# Swaps in a minibinder against Pcc1

The target is transcription factor Pcc1 from Oomycota.

Target sequence: MTSSTTHPFECEICLTFPEEVDAQYVLQTLEVDDELQPDKIHRTLAVKGTELHVHFEATEIRLLRAAVSSFYDMGVLAARTLLEFKE

Starting binder: DDNDAELVIEVTEDGLEITLEVSSDEGSEEIEYYRKLFLEKIESIESASGEEVEEDLRYILDIIFDLMEILAEQGIYMKATLKIENFFKLKQ

Backbone model:
């Protein structure tokens, strides 16, 4: 098997924020826990300008669904917290 | 090929823009059939108020993953890309 086919389920999410600091805050919040890179699900996060780019790949769809759902919940929480303190 | 198709959904102030790119002619009619069915579900969600965009996006993700699962059962692997503009503004 070549290195590119072990995780056939793939999803990318790009969140655009008003400012780069907002994207950085959310990134830092999501990176607080040690990220275990299990053999079955891999997540990559990067801030580029005002955008948070998140890439997921998984061996099973239910793992992708769970990982993305967890990311969305945590990302929304972080964003709501940031927004409330700005206003 | 690692991916037979790519579904791109852009969430903007004006609504949803949906693009499907198919890498192979084989299965393209099946991909388009399922895309049409799932687009109808997504469009019904888009009518929700802006104040419920967070829950709408969760439903959109569920629909995307349902589509990915159905296609995978037929041996078709689709990548999904979700682009959300002005994430804070969507909650207004």
């Amino acid at each position: 098997m070549t290195s590119s086919t072990t995780h056939p389920f793939e999803c990318e999410i790009c969140l655009t924020f008003p400012e780069e600091v907002d994207a950085q805050y959310v990134l830092q919040t999501l990176e607080v826990d040690d990220e275990l890179q299990p053999d079955k699900i891999h997540r990559t996060l990067a801030v580029k300008g005002t955008e948070l780019h998140v890439h997921f790949e998984a061996t099973e769809i239910r793992l992708l669904r769970a990982a993305v759902s967890s990311f969305y919940d945590m990302g929304v929480l972080a964003a709501r917290t940031l927004l409330e303190f700005k206003e | 090929d690692d991916n037979d198709a790519e579904l791109v959904i852009e969430v903007t102030e004006d609504g949803l823009e949906i693009t499907l790119e198919v890498s192979s002619d084989e299965g393209s009619e099946e991909i388009e059939y399922y895309r049409k069915l799932f687009l109808e579900k997504i469009e019904s969600i888009e009518s929700a108020s802006g104040e419920e965009v967070e829950e709408d996006l969760r439903y959109i993700l569920d629909i995307i993953f349902d589509l990915m699962e159905i296609l995978a059962e037929q041996g078709i692997y689709m990548k999904a890309t979700l682009k959300i503009e002005n994430f804070f503004k969507l909650k207004q």

All structures here are computed, and every effect on binding is a prediction that no experiment has tested.

## Variant 1: E54L + L82I

What happens when binder helix 2 loses an acid and strand 3 takes an isoleucine?

Result: The pair is predicted to be neutral, so the starting design remains the running best. L54 loses the salt bridge to target R80 and packing on Y72 and V76, while I82 adds packing on target I13. Loss and gain may cancel.

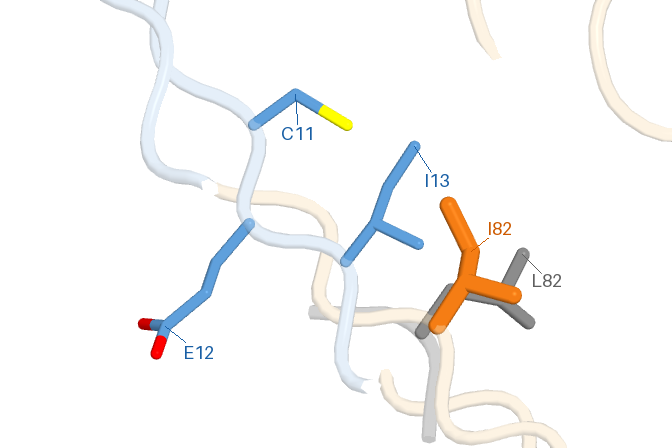
L82I beside target C11, E12 and I13, with the old side chain gray, the new one orange and target residues blue. The close-ups each come from a single predicted structure, whose polar contacts are dashed; the discussion ignores those that don't recur across predictions.

## Variant 2: N3K + L57Y

How does the binder fare with lysine near its N-terminus and tyrosine in helix 2?

Result: The predicted effect is neutral, and neither swap is kept. K3 gains a salt bridge to target E10, and Y57 rests against target Y72 as leucine did. Elsewhere, binder D62 loses its salt bridge to target R65.

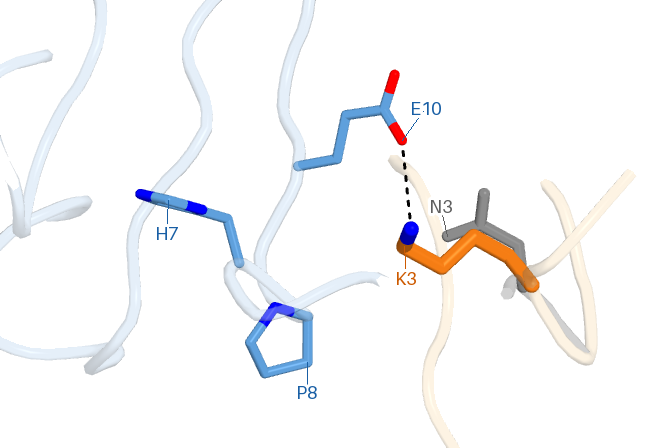
N3K with target H7, P8 and E10.

## Variant 3: E54K + L57T + R58Q + E69A

Does the charge pattern along binder helix 2 matter?

Result: These swaps are predicted to be neutral and are set aside. Salt bridges from the swapped positions to target R80, D73 and R65 disappear. New hydrogen bonds may compensate, joining T57 to target Y72 and Q58 to target S69 and D73.

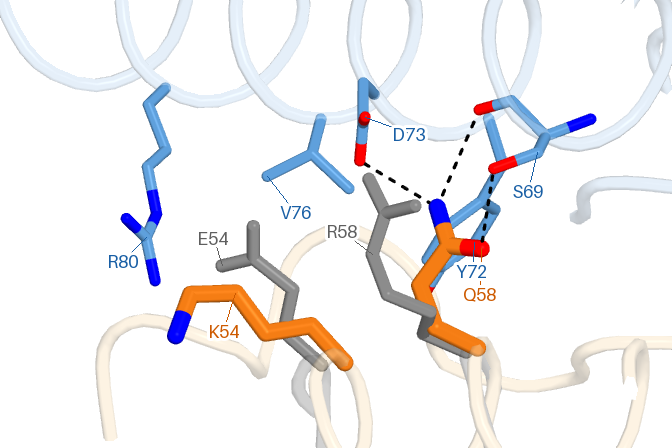
R58Q and E54K with target S69, Y72, D73, V76 and R80.

## Variant 4: L57M + F65Y + A80R + E85T

What follows when arginine enters binder strand 3, alongside helix and loop swaps?

Result: The set is predicted to be strongly deleterious and is dropped. The model finds no reliable placement, so new contacts cannot be read. Previously, binder F65 nestled among target C11, I61, L64 and V68, and A80 paired with the target's strand. Added bulk or polarity there could be responsible.

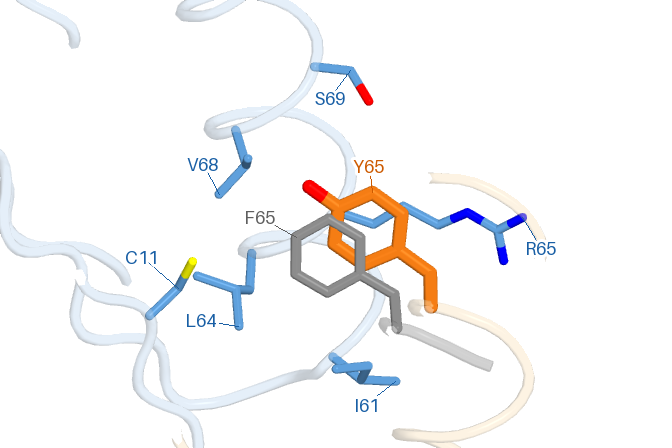
F65Y with target C11, I61, L64, R65 and V68.

## Variant 5: D25E + G27S + E54L + L82I

Do two binder loop swaps alter the effect of the first pair?

Result: Again the prediction is neutral, leaving the running best unchanged. Neither loop position holds a steady contact before or after. L54 and I82 behave as earlier, although binder E51 now supplies a salt bridge to target R80.

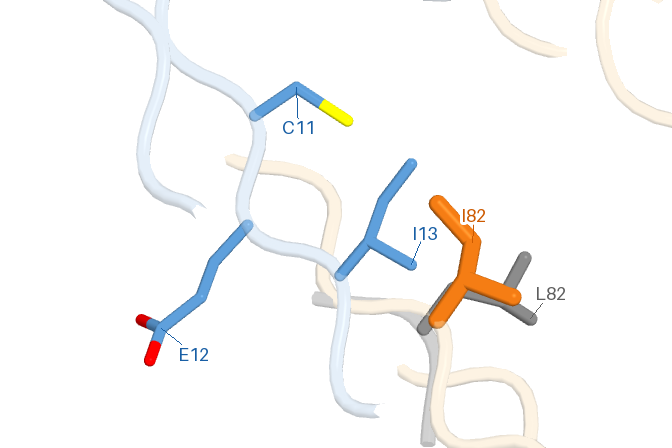
L82I next to target C11, E12 and I13.

## Variant 6: D66N + A72I + K79F + L82V

What if binder helix 2 and strand 3 each lose a charge and resize a hydrophobic residue?

Result: A strongly deleterious effect is predicted, and the swaps are discarded. The binder's strand slips by two residues, so position 82 pairs with target E10 and E12 instead of E12 and C14. Losing the salt bridges from binder K79 to target E10 and E12 may encourage the slip. N66 also trades a salt bridge with target R65 for a hydrogen bond.

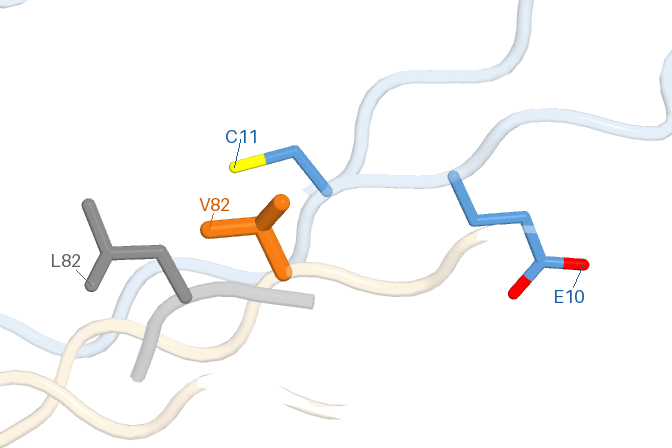
L82V near target E10 and C11, with the old binder laid onto the new pose.

## Variant 7: N3H + F65Y + Y77L + A80I

How does tyrosine at binder position 65 fare in a set with isoleucine at 80?

Result: This combination is predicted to be neutral and is not kept. Y65 loses packing on target C11, L64 and V68, but I80 reaches target C11 and H3 hydrogen-bonds to target E10. L77 retains target P8 and releases F9. Tyrosine alone therefore seems unlikely to explain variant 4.

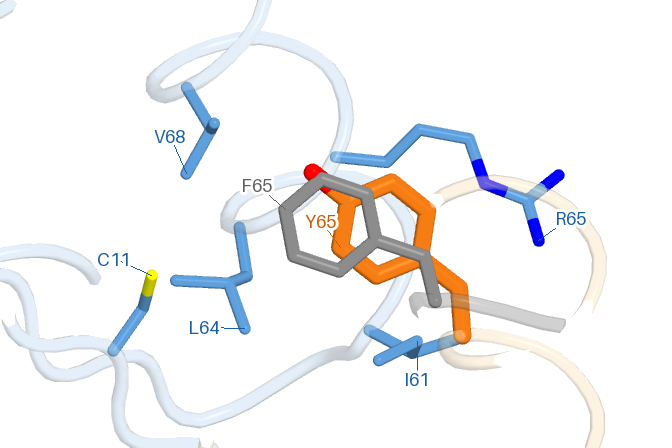
F65Y beside target C11, I61, L64, R65 and V68.

## Variant 8: E54R + A80R

What do arginines in binder helix 2 and strand 3 do?

Result: They are predicted to be strongly deleterious, so the running best stands. R54 loses the salt bridge to target R80. The binder's new R80 touches target C11 but loses backbone pairing with E10. Since other swaps at 54 were tolerated, A80R is the likelier cause, perhaps by forcing a long, charged side chain against a hydrophobic surface.

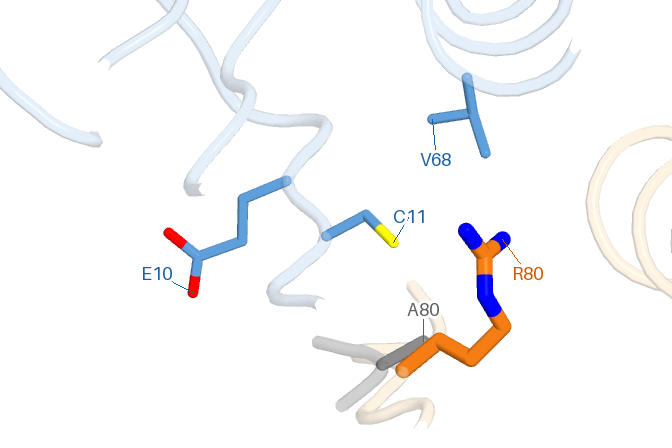
A80R with target E10, C11 and V68.

## Variant 9: M68W + K83V + E85S + K91D

What comes of a tryptophan in binder helix 2, with three charge changes farther along?

Result: The variant is predicted to be deleterious and is dropped. W68 keeps methionine's contacts with target F9, I61 and L64 and adds E10 and C11, while D91 has no steady partner. Binder K79 loses its salt bridge to target E12, and binder N86 its backbone bond to target T16. The large ring may disturb the fit.

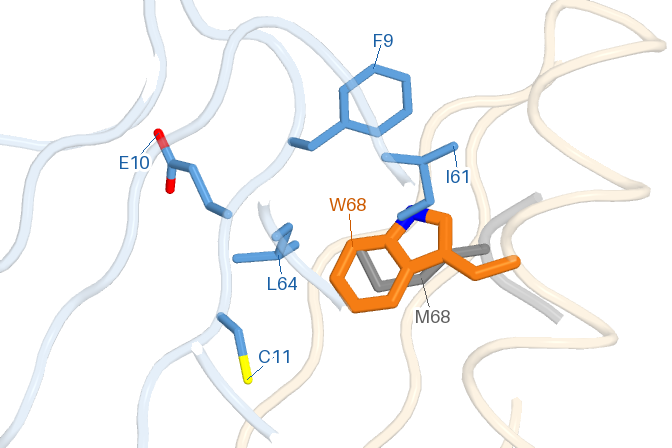
M68W among target F9, E10, C11, I61 and L64.

## Variant 10: D1S + F88L

What if leucine replaces a ring in binder helix 3 and serine starts the chain?

Result: The pair is predicted to be beneficial and becomes the running best. L88 touches the same target residues as phenylalanine: F17, P18, D22, A79, L82 and L83. Binder position 1 makes no steady contact. Leucine may fit this mostly hydrophobic patch more comfortably, but the contacts do not explain the gain.

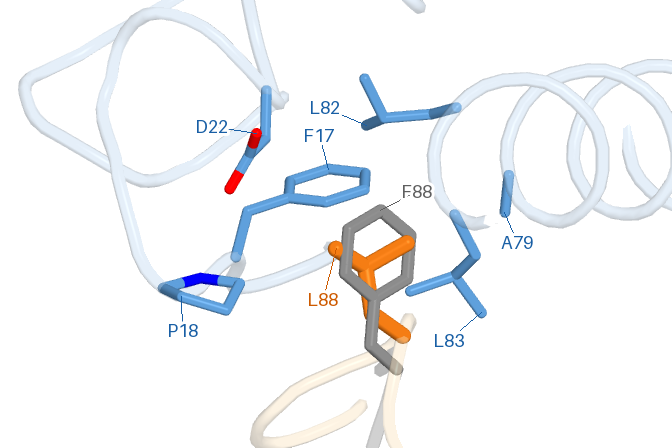
F88L with target F17, P18, D22, A79, L82 and L83.

## Variant 11: F65D + M68N + A72M + L88I

How does the binder respond to a set that makes two hydrophobic helix 2 residues polar?

Result: The prediction is strongly deleterious, and nothing carries forward. The binder sits differently, with no steady contact from any swapped position. F65 and M68 had covered the hydrophobic surface around target L64, which probably cannot repay the cost of stripping water from aspartate and asparagine.

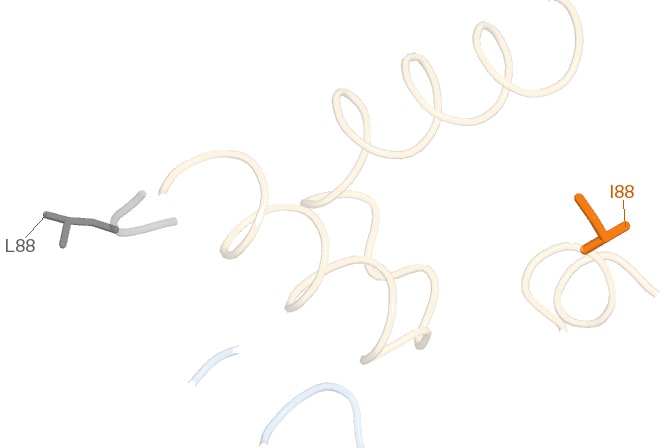
L88I with the old binder laid onto the new pose and no target residue close enough to draw.

## Variant 12: M68F + A80N + L82Y + K83M

What happens with three swaps in binder strand 3 and another ring in helix 2?

Result: Together they are predicted to be strongly deleterious and are discarded. The binder shifts: N80 loses its backbone pairing, Y82 stays paired only with target E12, and F68 loses target F9 and L64. Bulkier side chains may crowd the junction between the two strands.

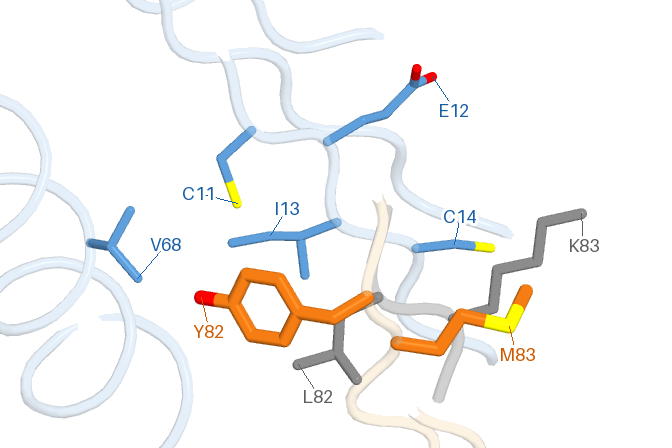
L82Y and K83M with target C11, E12, I13, C14 and V68.

## Variant 13: F65I + E69S

Does shrinking two side chains in binder helix 2 make a difference?

Result: The change is predicted to be neutral and is not adopted. I65 keeps target L64, R65 and V68, exchanging C11 for I61, so a ring seems optional here. S69 gives up a salt bridge to target R65, which still has other acidic partners.

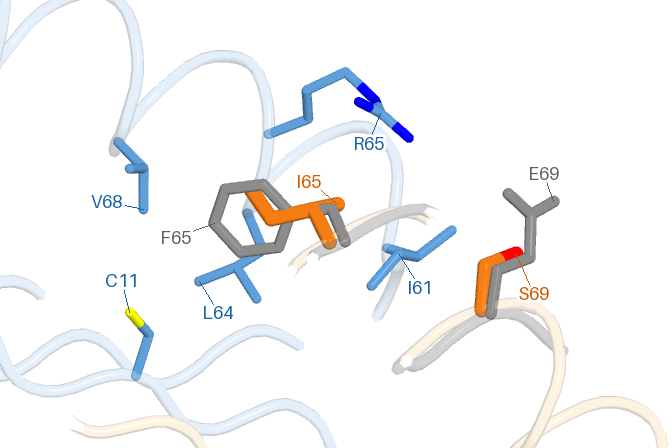
F65I and E69S with target C11, I61, L64, R65 and V68.

## Variant 14: L61I + Y77R + F87L + K91V

What do two aliphatic residues in binder helix 3 bring, alongside swaps in helix 2 and strand 3?

Result: The set is predicted to be beneficial, and all four swaps join the running best. K91 only grazed the like-charged target R80, whereas V91 lies against target V76, A79 and R80. The other swaps shed contacts: L87 keeps target L15, F17 and A79 but releases Y72, G75 and V76, binder I61 releases target V68, and R77 releases target F9. New hydrophobic packing at 91 is a plausible contributor, though no variant isolates it.

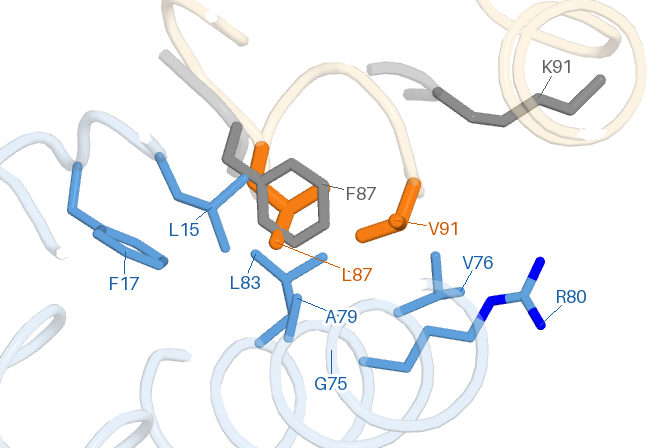
F87L and K91V with target L15, F17, V76, A79 and R80.

## Variant 15: F65V + K83V + I84M + Q92W

How do valines in binder helix 2 and strand 3 fare with a strand methionine and a terminal tryptophan?

Result: A deleterious effect is predicted, so the running best holds. V65 loses target C11, L64 and V68, perhaps because it is too short to reach them. M84 and W92 keep their predecessors' partners and V83 meets target C14, but binder V91 loses target A79 and R80.

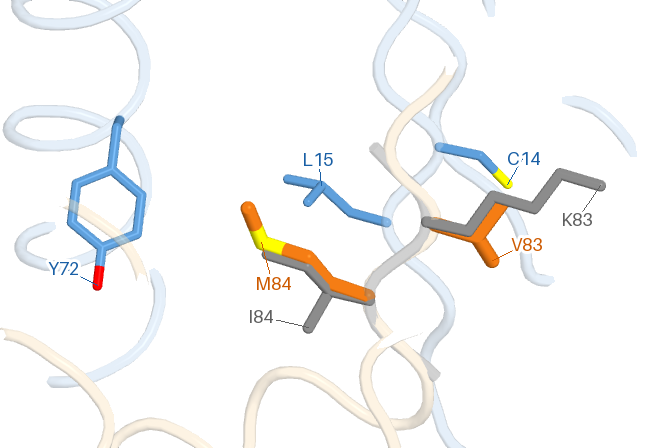
I84M and K83V with target C14, L15 and Y72.

## Variant 16: T81I + L82I

What do neighboring isoleucines do in binder strand 3?

Result: They are predicted to be neutral and are left out. I81 adds packing on target E12, and I82 on target C11 while retaining its backbone bonds. Isoleucine generally suits strands, yet these added contacts bring no clear predicted gain.

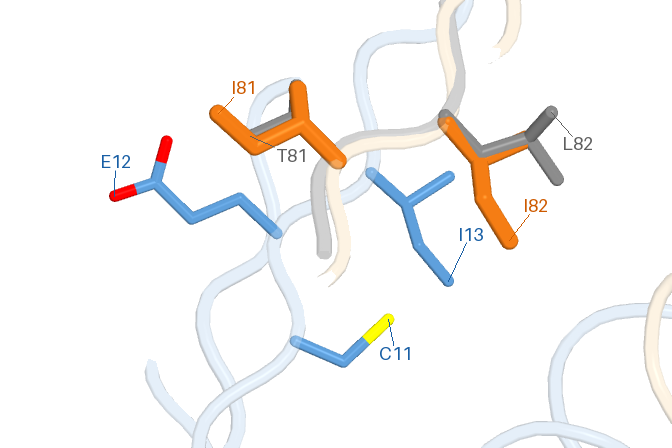
L82I and T81I with target C11, E12 and I13.

## Variant 17: L57V + D66L + R77L + N86L

What if three polar binder residues become leucine and position 57 shrinks?

Result: This is predicted to be strongly deleterious and is dropped. The binder docks differently. In helix 2, position 66 leaves its salt bridge with target R65 for packing on Y72, and in strand 3, position 77 moves from target P8 to L15. The extra hydrophobic surface may favor a competing arrangement.

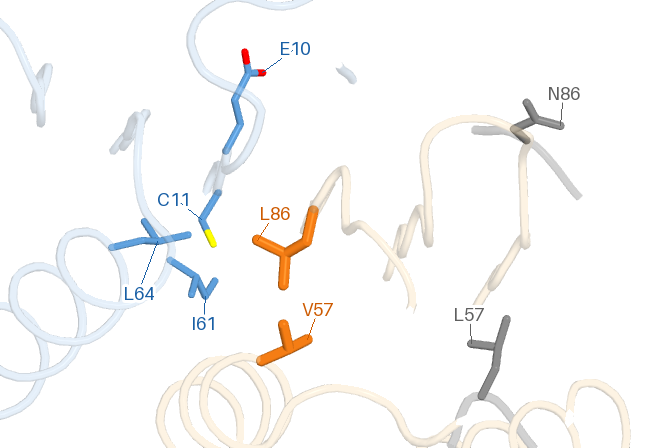
N86L and L57V near target E10, C11, I61 and L64, with the old binder laid onto the new pose.

## Variant 18: D62E + K79G + L88F + V91F

What follows from two rings in binder helix 3, a strand glycine and a longer acid in helix 2?

Result: The swaps are predicted to be strongly deleterious, and none is kept. The binder adopts another pose, leaving positions 62, 88 and 91 without steady contacts. G79 loses lysine's salt bridge to target E12 and pairs with C14. Glycine may loosen the strand, and the rings may crowd helix 3 away from the target.

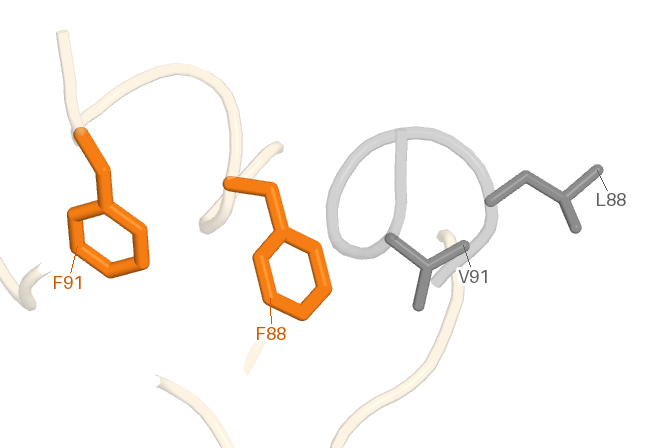
L88F and V91F with the old binder laid onto the new pose and no target residue near enough to draw.

## Variant 19: E54I + K83F + L87N + L88Q

How does the binder fare with amides in helix 3 and hydrophobic residues at 54 and 83?

Result: The predicted effect is deleterious, and the running best stays. N87 keeps target L15 and F17 but loses A79, while Q88 only brushes target P18 and L83. Amides probably suit this patch less well than leucines. F83 gains packing on target C14, but I54 loses the salt bridge to target R80.

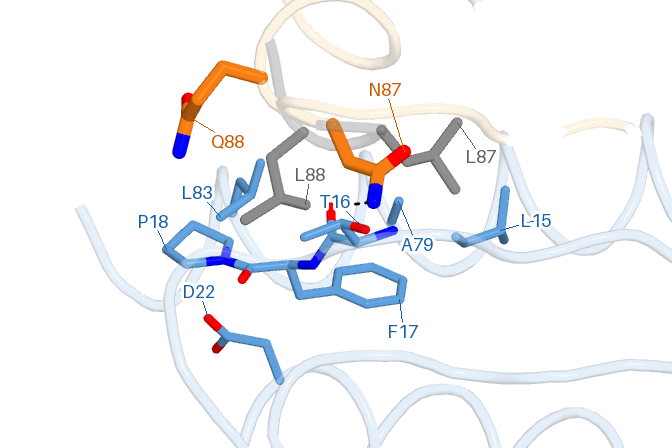
L87N and L88Q with target L15, T16, F17, P18, A79 and L83.

## The overall best: D1S + L61I + Y77R + F87L + F88L + K91V

This design combines variants 10 and 14 and is predicted to bind better than the start.

Final binder: SDNDAELVIEVTEDGLEITLEVSSDEGSEEIEYYRKLFLEKIESIESASGEEVEEDLRYIIDIIFDLMEILAEQGIRMKATLKIENLLKLVQ

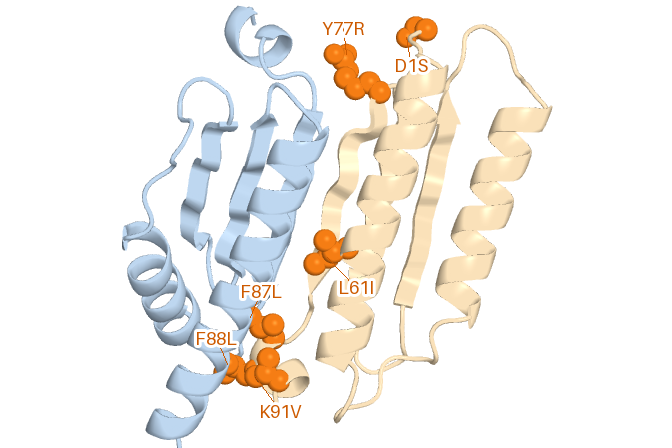
The final complex, with the target pale blue, the binder pale orange and side chains that differ from the start as orange spheres.

## What Pcc1 wants from a binder

The predictions favor a binder strand whose positions 80, 82 and 84 pair with the target backbone from E10 to T16. Alanine or isoleucine suits binder position 80, leucine or isoleucine suits 82, and lysine at 79 complements target E10 and E12.

In binder helix 2, they favor phenylalanine or isoleucine at 65 and methionine at 68, covering the surface around target L64. Acids at binder 62 and 66 meet target R65, while the salt bridges from binder 54, 58 and 69 appear replaceable. In helix 3, they favor leucines at 87 and 88 and valine at 91, against the patch formed by target L15, F17, V76, A79 and L83.

Because the swaps came in groups, individual warnings are inferences. The predictions argue against arginine at binder 80, aromatic rings at 68, small or charged residues at 65, amides at 87 and 88, and sets that remove the charge at 66 or 79. Above all, they favor keeping the two strands paired in their original register.